The target was the nucleoid-associated protein FBFL15_1705 from *Flavobacterium branchiophilum*, shown here in a form that may be a single domain.

Target sequence: MDLMGMMGKLRDTQQKMEDTKKRLDQVLIDQKSSDGFLKVSVTANGSINSLTIAEALMEDKDQLEDYLILTINKALAEAKKVNQAEMDAVTKIDMPMMPGMEDLFK

Starting nanobody, numbered sequentially along the chain: QVQLQESGGGLVQAGGSLRLSCTVSGRTDSIKYMGWFRQAAGKGREFVAAMSWSGRTTYHTDSVKGRFTISKDSAKNTMYLQMNSLKPEDTAVYYCAHGLRLLGLVDGSGVYNWGQGTQVTVSS

This is the structural model for those sequences.
Amino acid sequence: MDLMGMMGKLRDTQQKMEDTKKRLDQVLIDQKSSDGFLKVSVTANGSINSLTIAEALMEDKDQLEDYLILTINKALAEAKKVNQAEMDAVTKIDMPMMPGMEDLFK
Amino acid sequence: QVQLQESGGGLVQAGGSLRLSCTVSGRTDSIKYMGWFRQAAGKGREFVAAMSWSGRTTYHTDSVKGRFTISKDSAKNTMYLQMNSLKPEDTAVYYCAHGLRLLGLVDGSGVYNWGQGTQVTVSS
Repeated sequence: MDLMGMMGKLRDTQQKMEDTKKRLDQVLIDQKSSDGFLKVSVTANGSINSLTIAEALMEDKDQLEDYLILTINKALAEAKKVNQAEMDAVTKIDMPMMPGMEDLFK
Repeated sequence: QVQLQESGGGLVQAGGSLRLSCTVSGRTDSIKYMGWFRQAAGKGREFVAAMSWSGRTTYHTDSVKGRFTISKDSAKNTMYLQMNSLKPEDTAVYYCAHGLRLLGLVDGSGVYNWGQGTQVTVSS
């Protein structure tokens, strides 16, 4: 593959990555606390879509904060895994690993 | 000021059940959260489950969710961990603990007191 062909494939891969990022805004990850009192939905791009908070959590501010931290961070970690898997699939298809390509996933 | 004593550990075959108890004594009016941790040989202590002292809210780590249930008998100042569908990887020393906030229990940074521990061994 010559240099011009490699530059074309890189450009095509960048477009596929942009398209994938747009699609991932429609992919939702739902998480809940083990007792079900807090439910969180995030996109695979790490945006919070919705929160549902039971009345039982509203009585103690510190408890609510801790539930939010634990459940949101779990949802965002799962979203990151989904995002990475989708982006890795895009870069594996027709592009050999090249120095610096890891930065395209930031 | 708060003393914690675990009991109920033992040897059980995989698929079996055990109920751990944590008897709480001393100044119980300062307790906000109670929890269970476990430590397998050669590993650090890991969070298992927690509850508010009122018993209204509970929190379980994913690996035990659906199999373990934390509960409390307020009349006896005793917290329980009902462990069902036990697996060899549940083998550990189990500790009860208390702290001010759930997050401090989950990450272990906010534990005020530990019990002495009770051994649970699950054979295949």

The structures described below, and the changes in binding reported with them, are what a computational model predicts, not what was observed in an experiment.

The first variant carried a single replacement in the second binding loop (CDR2), Y59W. With it, the binder was probably a stronger binder than the starting design. Tyr59 had packed on the target's Ser33, Tyr67 and Leu70, and Trp59 packed on the same three residues. The neighbouring Thr58 also gained a backbone hydrogen bond to Ser34. The larger aromatic surface of tryptophan may have suited this partly greasy patch better. Y59W was kept, and this design became the current lead.

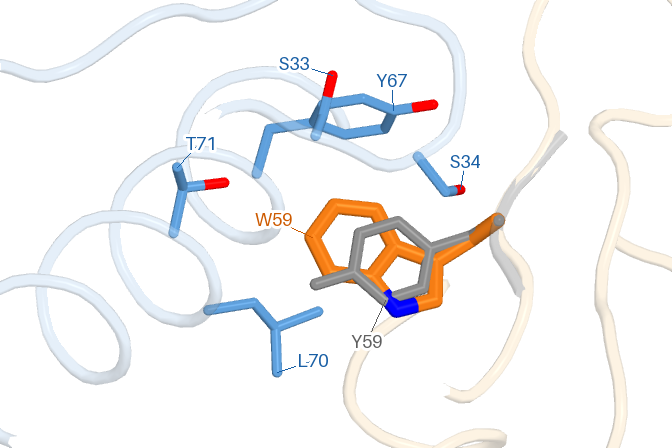
Close-up of Y59W, with the old side chain in gray, the new one in orange and the target's residues, among them Ser33, Tyr67 and Leu70, in blue. Only one of the repeated predictions is pictured each time, with dashes for its possible hydrogen bonds; only those that persist from model to model count as bonds in the text.

The next variant changed the third binding loop (CDR3) with R101I. Its complex with the target was predicted to form far less readily than that of the current lead. Arg101 had packed on the target's Asp62 and Asp66 and formed salt bridges with Asp62, Glu65 and Asp66. Isoleucine has no charge with which to answer these three acids, which probably explains much of the loss. The model reached no reliable placement for the variant, so its own contacts could not be described. Arg101 was retained.

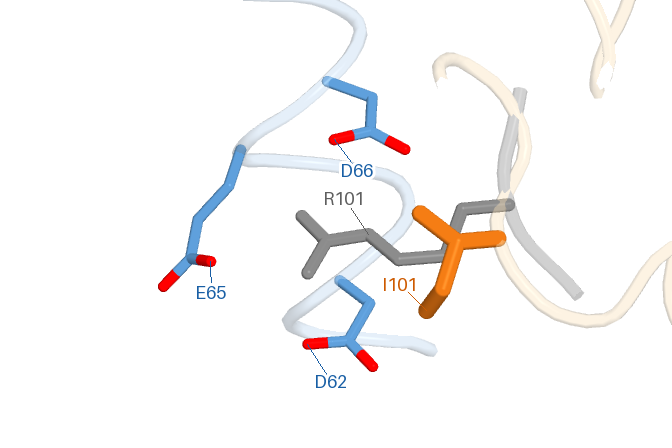
Close-up of R101I, laid onto the earlier design's pose, with the target's Asp62, Glu65 and Asp66.

T58Y, in CDR2, came next. When it was introduced into the binder, predicted binding to the target stayed about the same. Thr58 had made backbone hydrogen bonds to the target's Ser34, Asp35 and Tyr67. Tyr58 kept those to Asp35 and Tyr67, lost the one to Ser34, and packed its ring on Ser34 and Asp35, while Trp59 additionally reached Thr71. The new packing may simply have offset the lost hydrogen bond. The current lead kept Thr58.

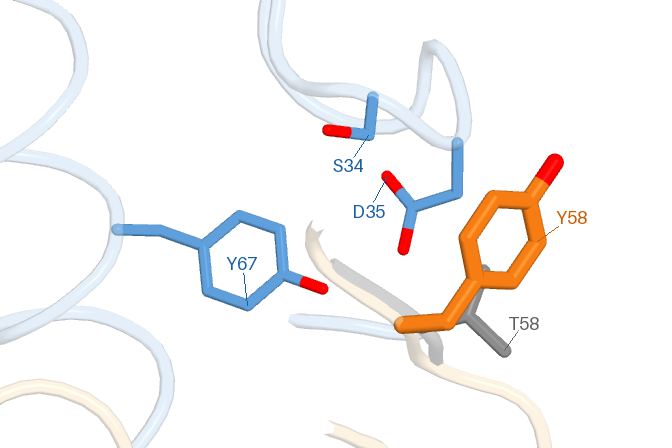
Close-up of T58Y, with the target's Ser34, Asp35 and Tyr67.

In CDR3, the following variant carried L103I. The complex was modelled as binding about as tightly as the current lead. Leu103 had packed on the target's Asp66, Ile69 and Leu70 and made a backbone hydrogen bond to Asp66, and Ile103 did all of this too. The two side chains are similar in size and equally nonpolar, so an even result was unsurprising. Leu103 stayed in the lead.

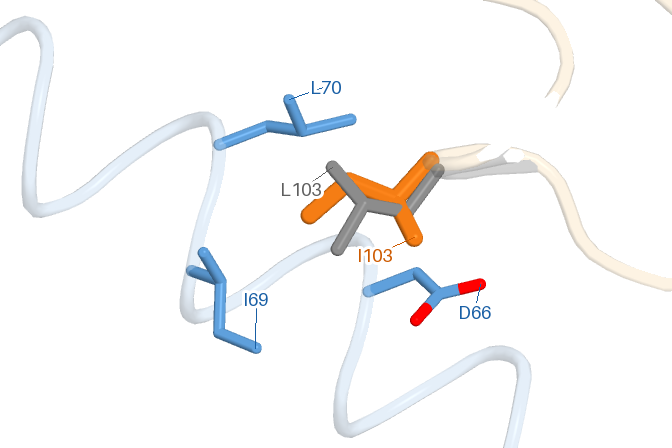
Close-up of L103I, with the target's Asp66, Ile69 and Leu70.

The same position was then given a small polar side chain, L103S. This time the binder was probably a far weaker binder than the current lead. Serine is too short and too polar to replace leucine's nonpolar contact with Ile69 and Leu70, a likely reason for the drop. No dependable pose was obtained, so it is unclear what Ser103 would have touched. The replacement was dropped.

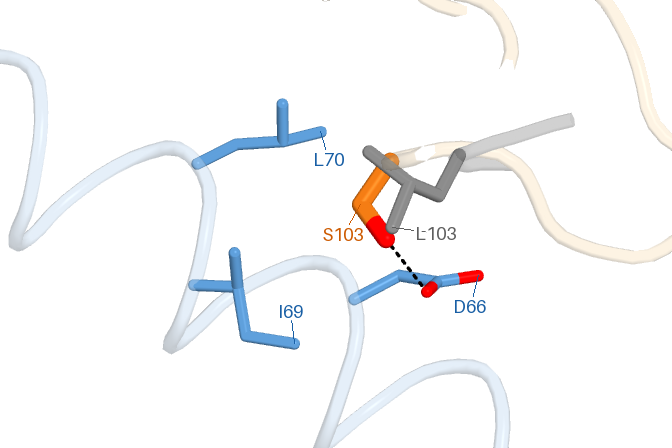
Close-up of L103S, with the target's Asp66, Ile69 and Leu70.

Four replacements were then made together: Y33I/T57L/W59I/R101Y, one in CDR1, two in CDR2 and one in CDR3. The complex was expected to form far less readily than that of the current lead. In the lead, Tyr33 packed on the target's Gln63 and hydrogen-bonded to it; Thr57 did the same and also touched Phe37 and Tyr67; Trp59 covered Ser33, Tyr67 and Leu70; and Arg101 held the acidic cluster. Tyrosine at 101 cannot supply arginine's positive charge, which probably contributed, but the shares of the other three could not be separated. The model gave no trustworthy pose, and none of the four was kept.

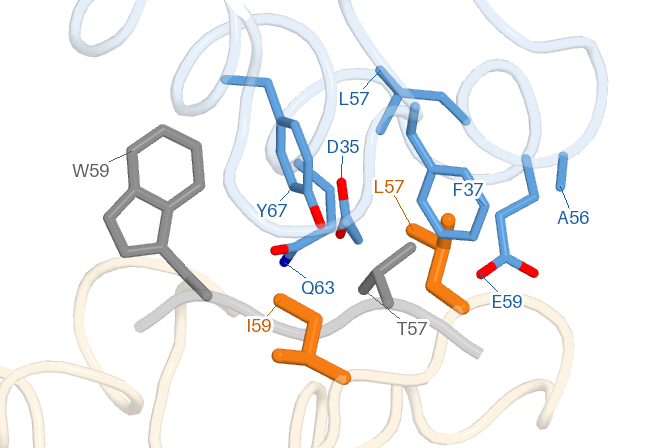
Close-up of T57L/W59I, with the target's Phe37, Gln63 and Tyr67 among the residues drawn.

A single CDR3 replacement followed, L102K. When it was introduced, binding to the target was predicted to weaken greatly. Leu102 had packed on the target's Tyr67 and Leu70, with a backbone hydrogen bond to Asp66. A charged lysine is poorly suited to that nonpolar contact, and this probably outweighed any attraction to the acids nearby. The pose was too uncertain to show where Lys102 went. Leu102 was retained.

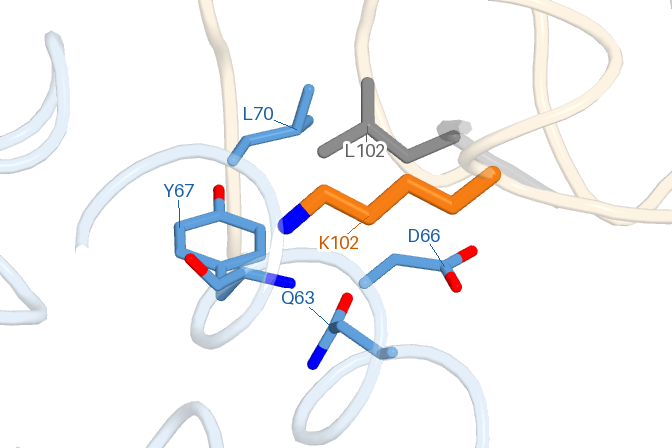
Close-up of L102K, laid onto the earlier design's pose, with the target's Asp66, Tyr67 and Leu70 among the residues drawn.

The next variant combined K32N/Y33F/T58N/L102V, two replacements in CDR1 and one in each of the other loops. Its complex was predicted to bind far less tightly than the current lead. Lys32 had formed a salt bridge with the target's Asp60, which a neutral asparagine cannot do, and phenylalanine lacks the hydroxyl group that lets tyrosine hydrogen-bond through its side chain. Either change may have hurt, but nothing in this variant isolated them from T58N or L102V, and no firm pose emerged. All four were discarded.

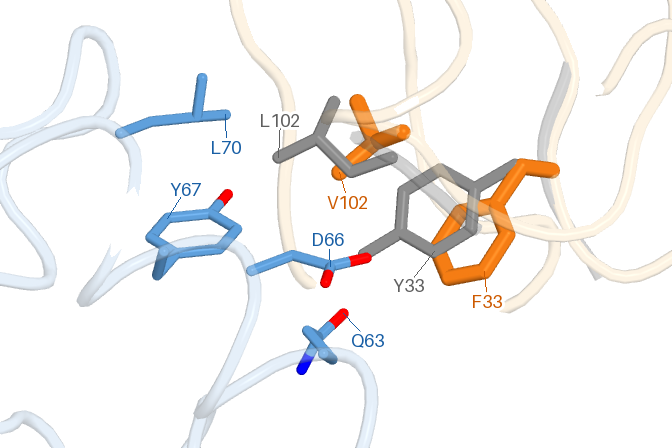
Close-up of L102V/Y33F, laid onto the earlier design's pose, with the target's Gln63, Asp66, Tyr67 and Leu70.

Another set of four was Y33G/S52Q/W59T/L103N. Carrying them, the binder was probably a far weaker binder than the current lead. Three of these replacements removed large side chains that had been in contact with the target: Tyr33 on Gln63, Trp59 on Ser33, Tyr67 and Leu70, and Leu103 on Asp66, Ile69 and Leu70. Ser52, in CDR2, had only grazed Gln63. The loss of nonpolar and aromatic surface was a plausible cause, though it could not be assigned to one position, and the new contacts remained unresolved. The lead was unchanged.

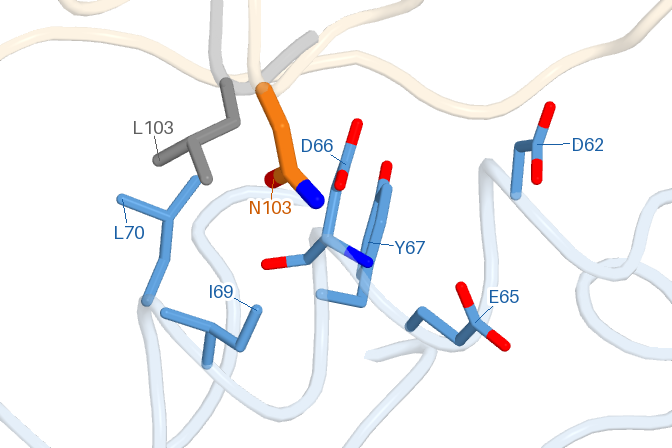
Close-up of L103N, laid onto the earlier design's pose, with the target's Asp66, Ile69 and Leu70 among the residues drawn.

S52N/T57N/T58R/L102P placed three replacements in CDR2 and one in CDR3. The resulting complex was modelled as forming far less readily than that of the current lead. Among the contacts at stake was the backbone hydrogen bond from residue 102 to the target's Asp66. Proline has no backbone N–H to donate and restricts the chain, so L102P may have been damaging, but the other three replacements were never separated from it. Again the model found no convincing pose, and the set was rejected.

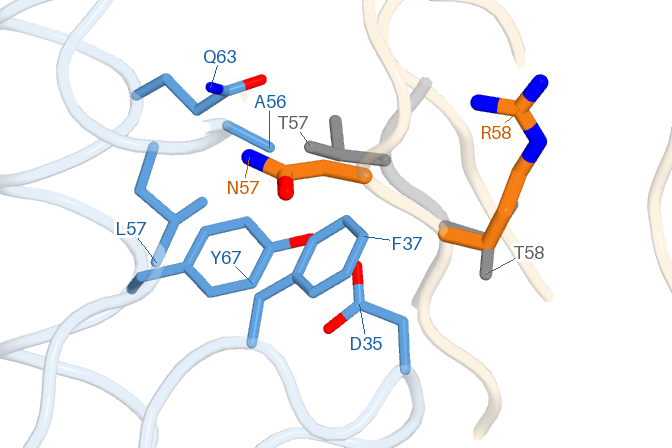
Close-up of T57N/T58R, laid onto the earlier design's pose, with the target's Asp35, Phe37, Gln63 and Tyr67 among the residues drawn.

Position 57 was next changed alone, with T57F. When this was introduced into the binder, binding to the target was predicted to improve. Thr57 had packed on the target's Phe37, Gln63 and Tyr67 and hydrogen-bonded to Gln63. Phe57 gave up that hydrogen bond but kept all three packing contacts and added Ala56 and Leu57, while Thr58 lost its backbone hydrogen bond to Tyr67. The wider nonpolar contact probably more than repaid the lost hydrogen bonds. T57F joined Y59W in the current lead.

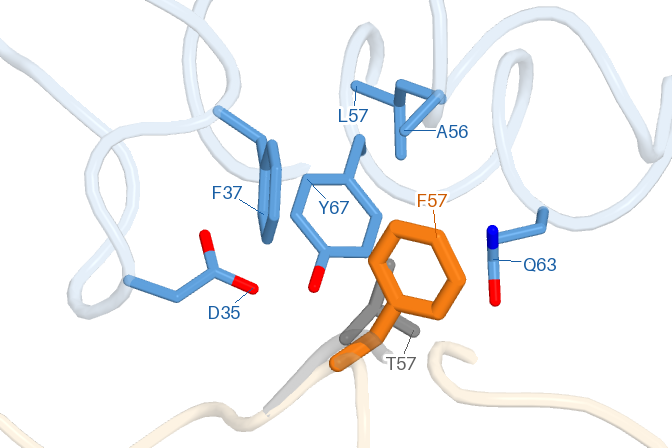
Close-up of T57F, with the target's Phe37, Ala56, Leu57, Gln63 and Tyr67 among the residues drawn.

On that background, S52K/R56P/T58Y/L103I were introduced together, three in CDR2 and one in CDR3. The complex was predicted to bind more tightly than the current lead. Lys52 formed a salt bridge with the target's Asp60, and hydrogen-bonded to and packed on Gln63, where Ser52 had made only slight contact. Pro56 exchanged Arg56's salt bridge with Glu59 for packing on Phe37. Tyr58 packed on Ser34 and Asp35 but lost the backbone hydrogen bond to Ser34, and Ile103 matched Leu103. Elsewhere, Tyr33 lost its hydrogen bond to Gln63 and Trp59 its contact with Tyr67. The new charge pairing of Lys52 may have helped, but the gain belonged to the set. All four were carried forward.

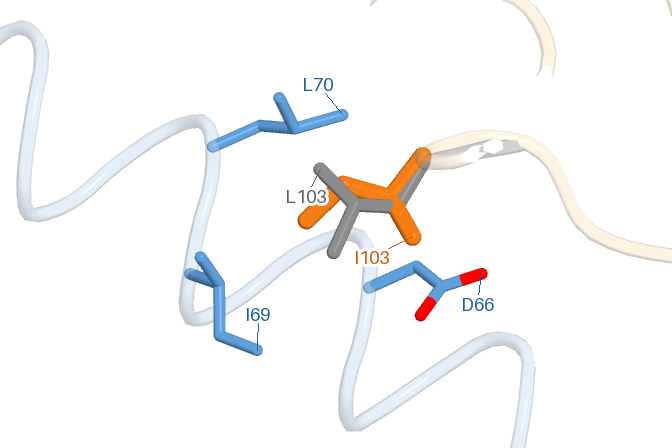
Close-up of L103I, with the target's Asp66, Ile69 and Leu70.

L102M then revisited CDR3. Carrying it, the binder was probably no different a binder from the current lead. Met102 kept the backbone hydrogen bond to the target's Asp66 and the packing on Tyr67, but not the contact with Leu70, and Lys32 lost its salt bridge with Asp60. Methionine is, like leucine, sizeable and nonpolar, which may be why the position tolerated it. Leu102 stayed.

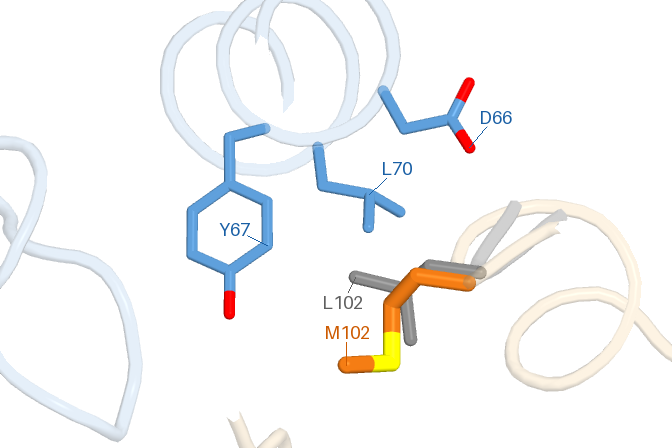
Close-up of L102M, with the target's Asp66, Tyr67 and Leu70.

The next variant carried P56D/W59Y/L102P/I103L. Its complex was expected to form far less readily than that of the current lead. Pro56 had packed on the target's Phe37, Trp59 on Ser33, Leu70 and Thr71, and residues 102 and 103 had each made a backbone hydrogen bond to Asp66. Proline at 102 could not donate such a bond, a possible cause, but the four changes were not tested apart and no reliable pose was available. None was adopted.

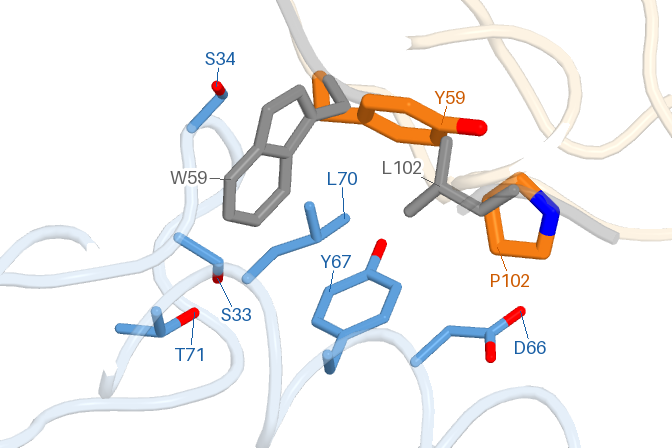
Close-up of W59Y/L102P, laid onto the earlier design's pose, with the target's Ser33, Asp66, Leu70 and Thr71 among the residues drawn.

L100G altered a CDR3 residue beside the arginine. When it was introduced, predicted binding to the target stayed about the same. Neither Leu100 nor Gly100 made a lasting contact with the target, which probably accounts for the small effect. Leu100 was kept.

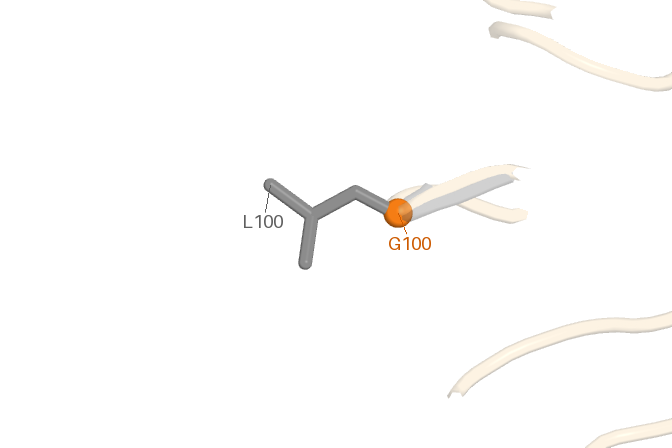
Close-up of L100G, with no target residue near enough to be drawn.

In CDR1, D29S was tried. The complex was modelled as binding about as tightly as the current lead. Asp29 had no steady contact with the target and Ser29 gained none, so removing the charge probably mattered little. Asp29 remained.

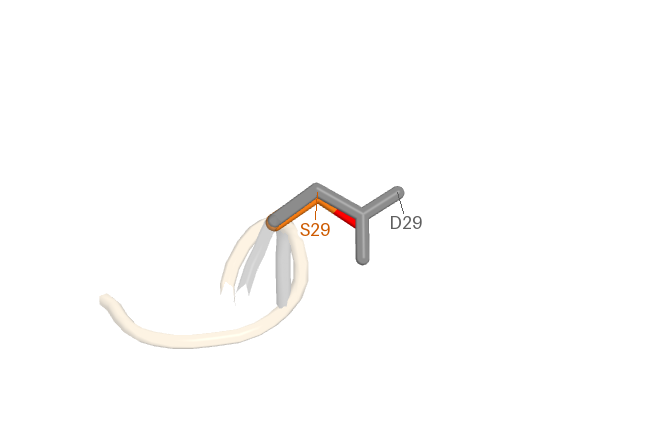
Close-up of D29S, with no target residue near enough to be drawn.

P56N returned to CDR2. Carrying it, the binder was probably about as strong a binder as the current lead. Pro56 had packed on the target's Phe37, whereas Asn56 only brushed Phe37 and Asp35. The contact given up was evidently worth little in the prediction, perhaps because Phe57 still covered Phe37. Pro56 was retained.

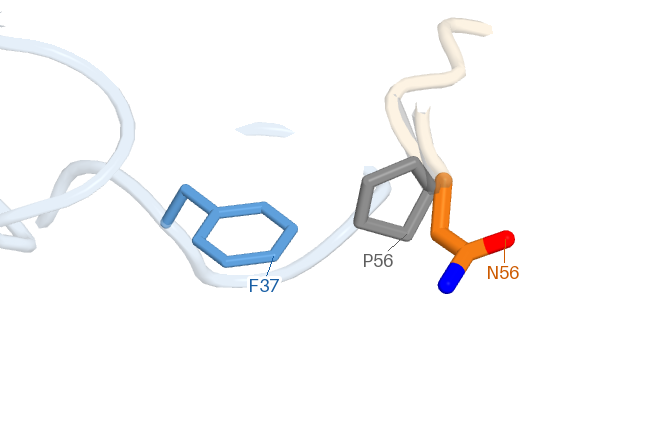
Close-up of P56N, with the target's Phe37.

The best design overall was therefore the one combining S52K, R56P, T57F, T58Y, Y59W and L103I, predicted to bind far better than the starting nanobody.

Final nanobody: QVQLQESGGGLVQAGGSLRLSCTVSGRTDSIKYMGWFRQAAGKGREFVAAMKWSGPFYWHTDSVKGRFTISKDSAKNTMYLQMNSLKPEDTAVYYCAHGLRLIGLVDGSGVYNWGQGTQVTVSS

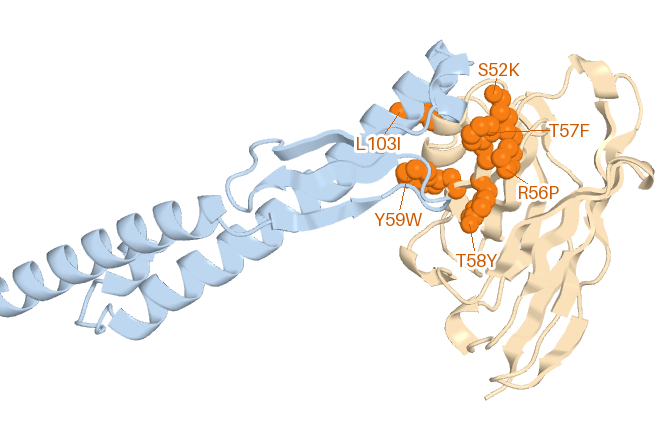
The whole final complex, with the target in pale blue, the binder in pale orange and the side chains that differ from the start as orange spheres.

Taken together, the predictions favored a binder that sets nonpolar and aromatic side chains against the target's greasy patches and positive charge against its acids. Position 101 called for arginine, facing Asp62 and Asp66; isoleucine alone was very costly there. Position 102 needed a sizeable nonpolar residue over Tyr67: leucine and methionine served equally, lysine did not, and proline appeared only in sets that failed. Position 103 accepted leucine or isoleucine against Ile69 and Leu70, but not serine. In CDR2, phenylalanine at 57 and tryptophan at 59 each brought a predicted gain when introduced alone. Lysine at 52, near Asp60 and Gln63, was promising but was tested only in company. Position 58 tolerated threonine or tyrosine, and position 56 proline or asparagine. Tyr33 and Lys32 were replaced only within failing sets, so their importance remains open. Positions 29 and 100, which lacked steady contact, offered little to gain from the changes tried. What the predictions most clearly advised against was removing the charge at 101, or placing a charged side chain at 102 or a small polar one at 103.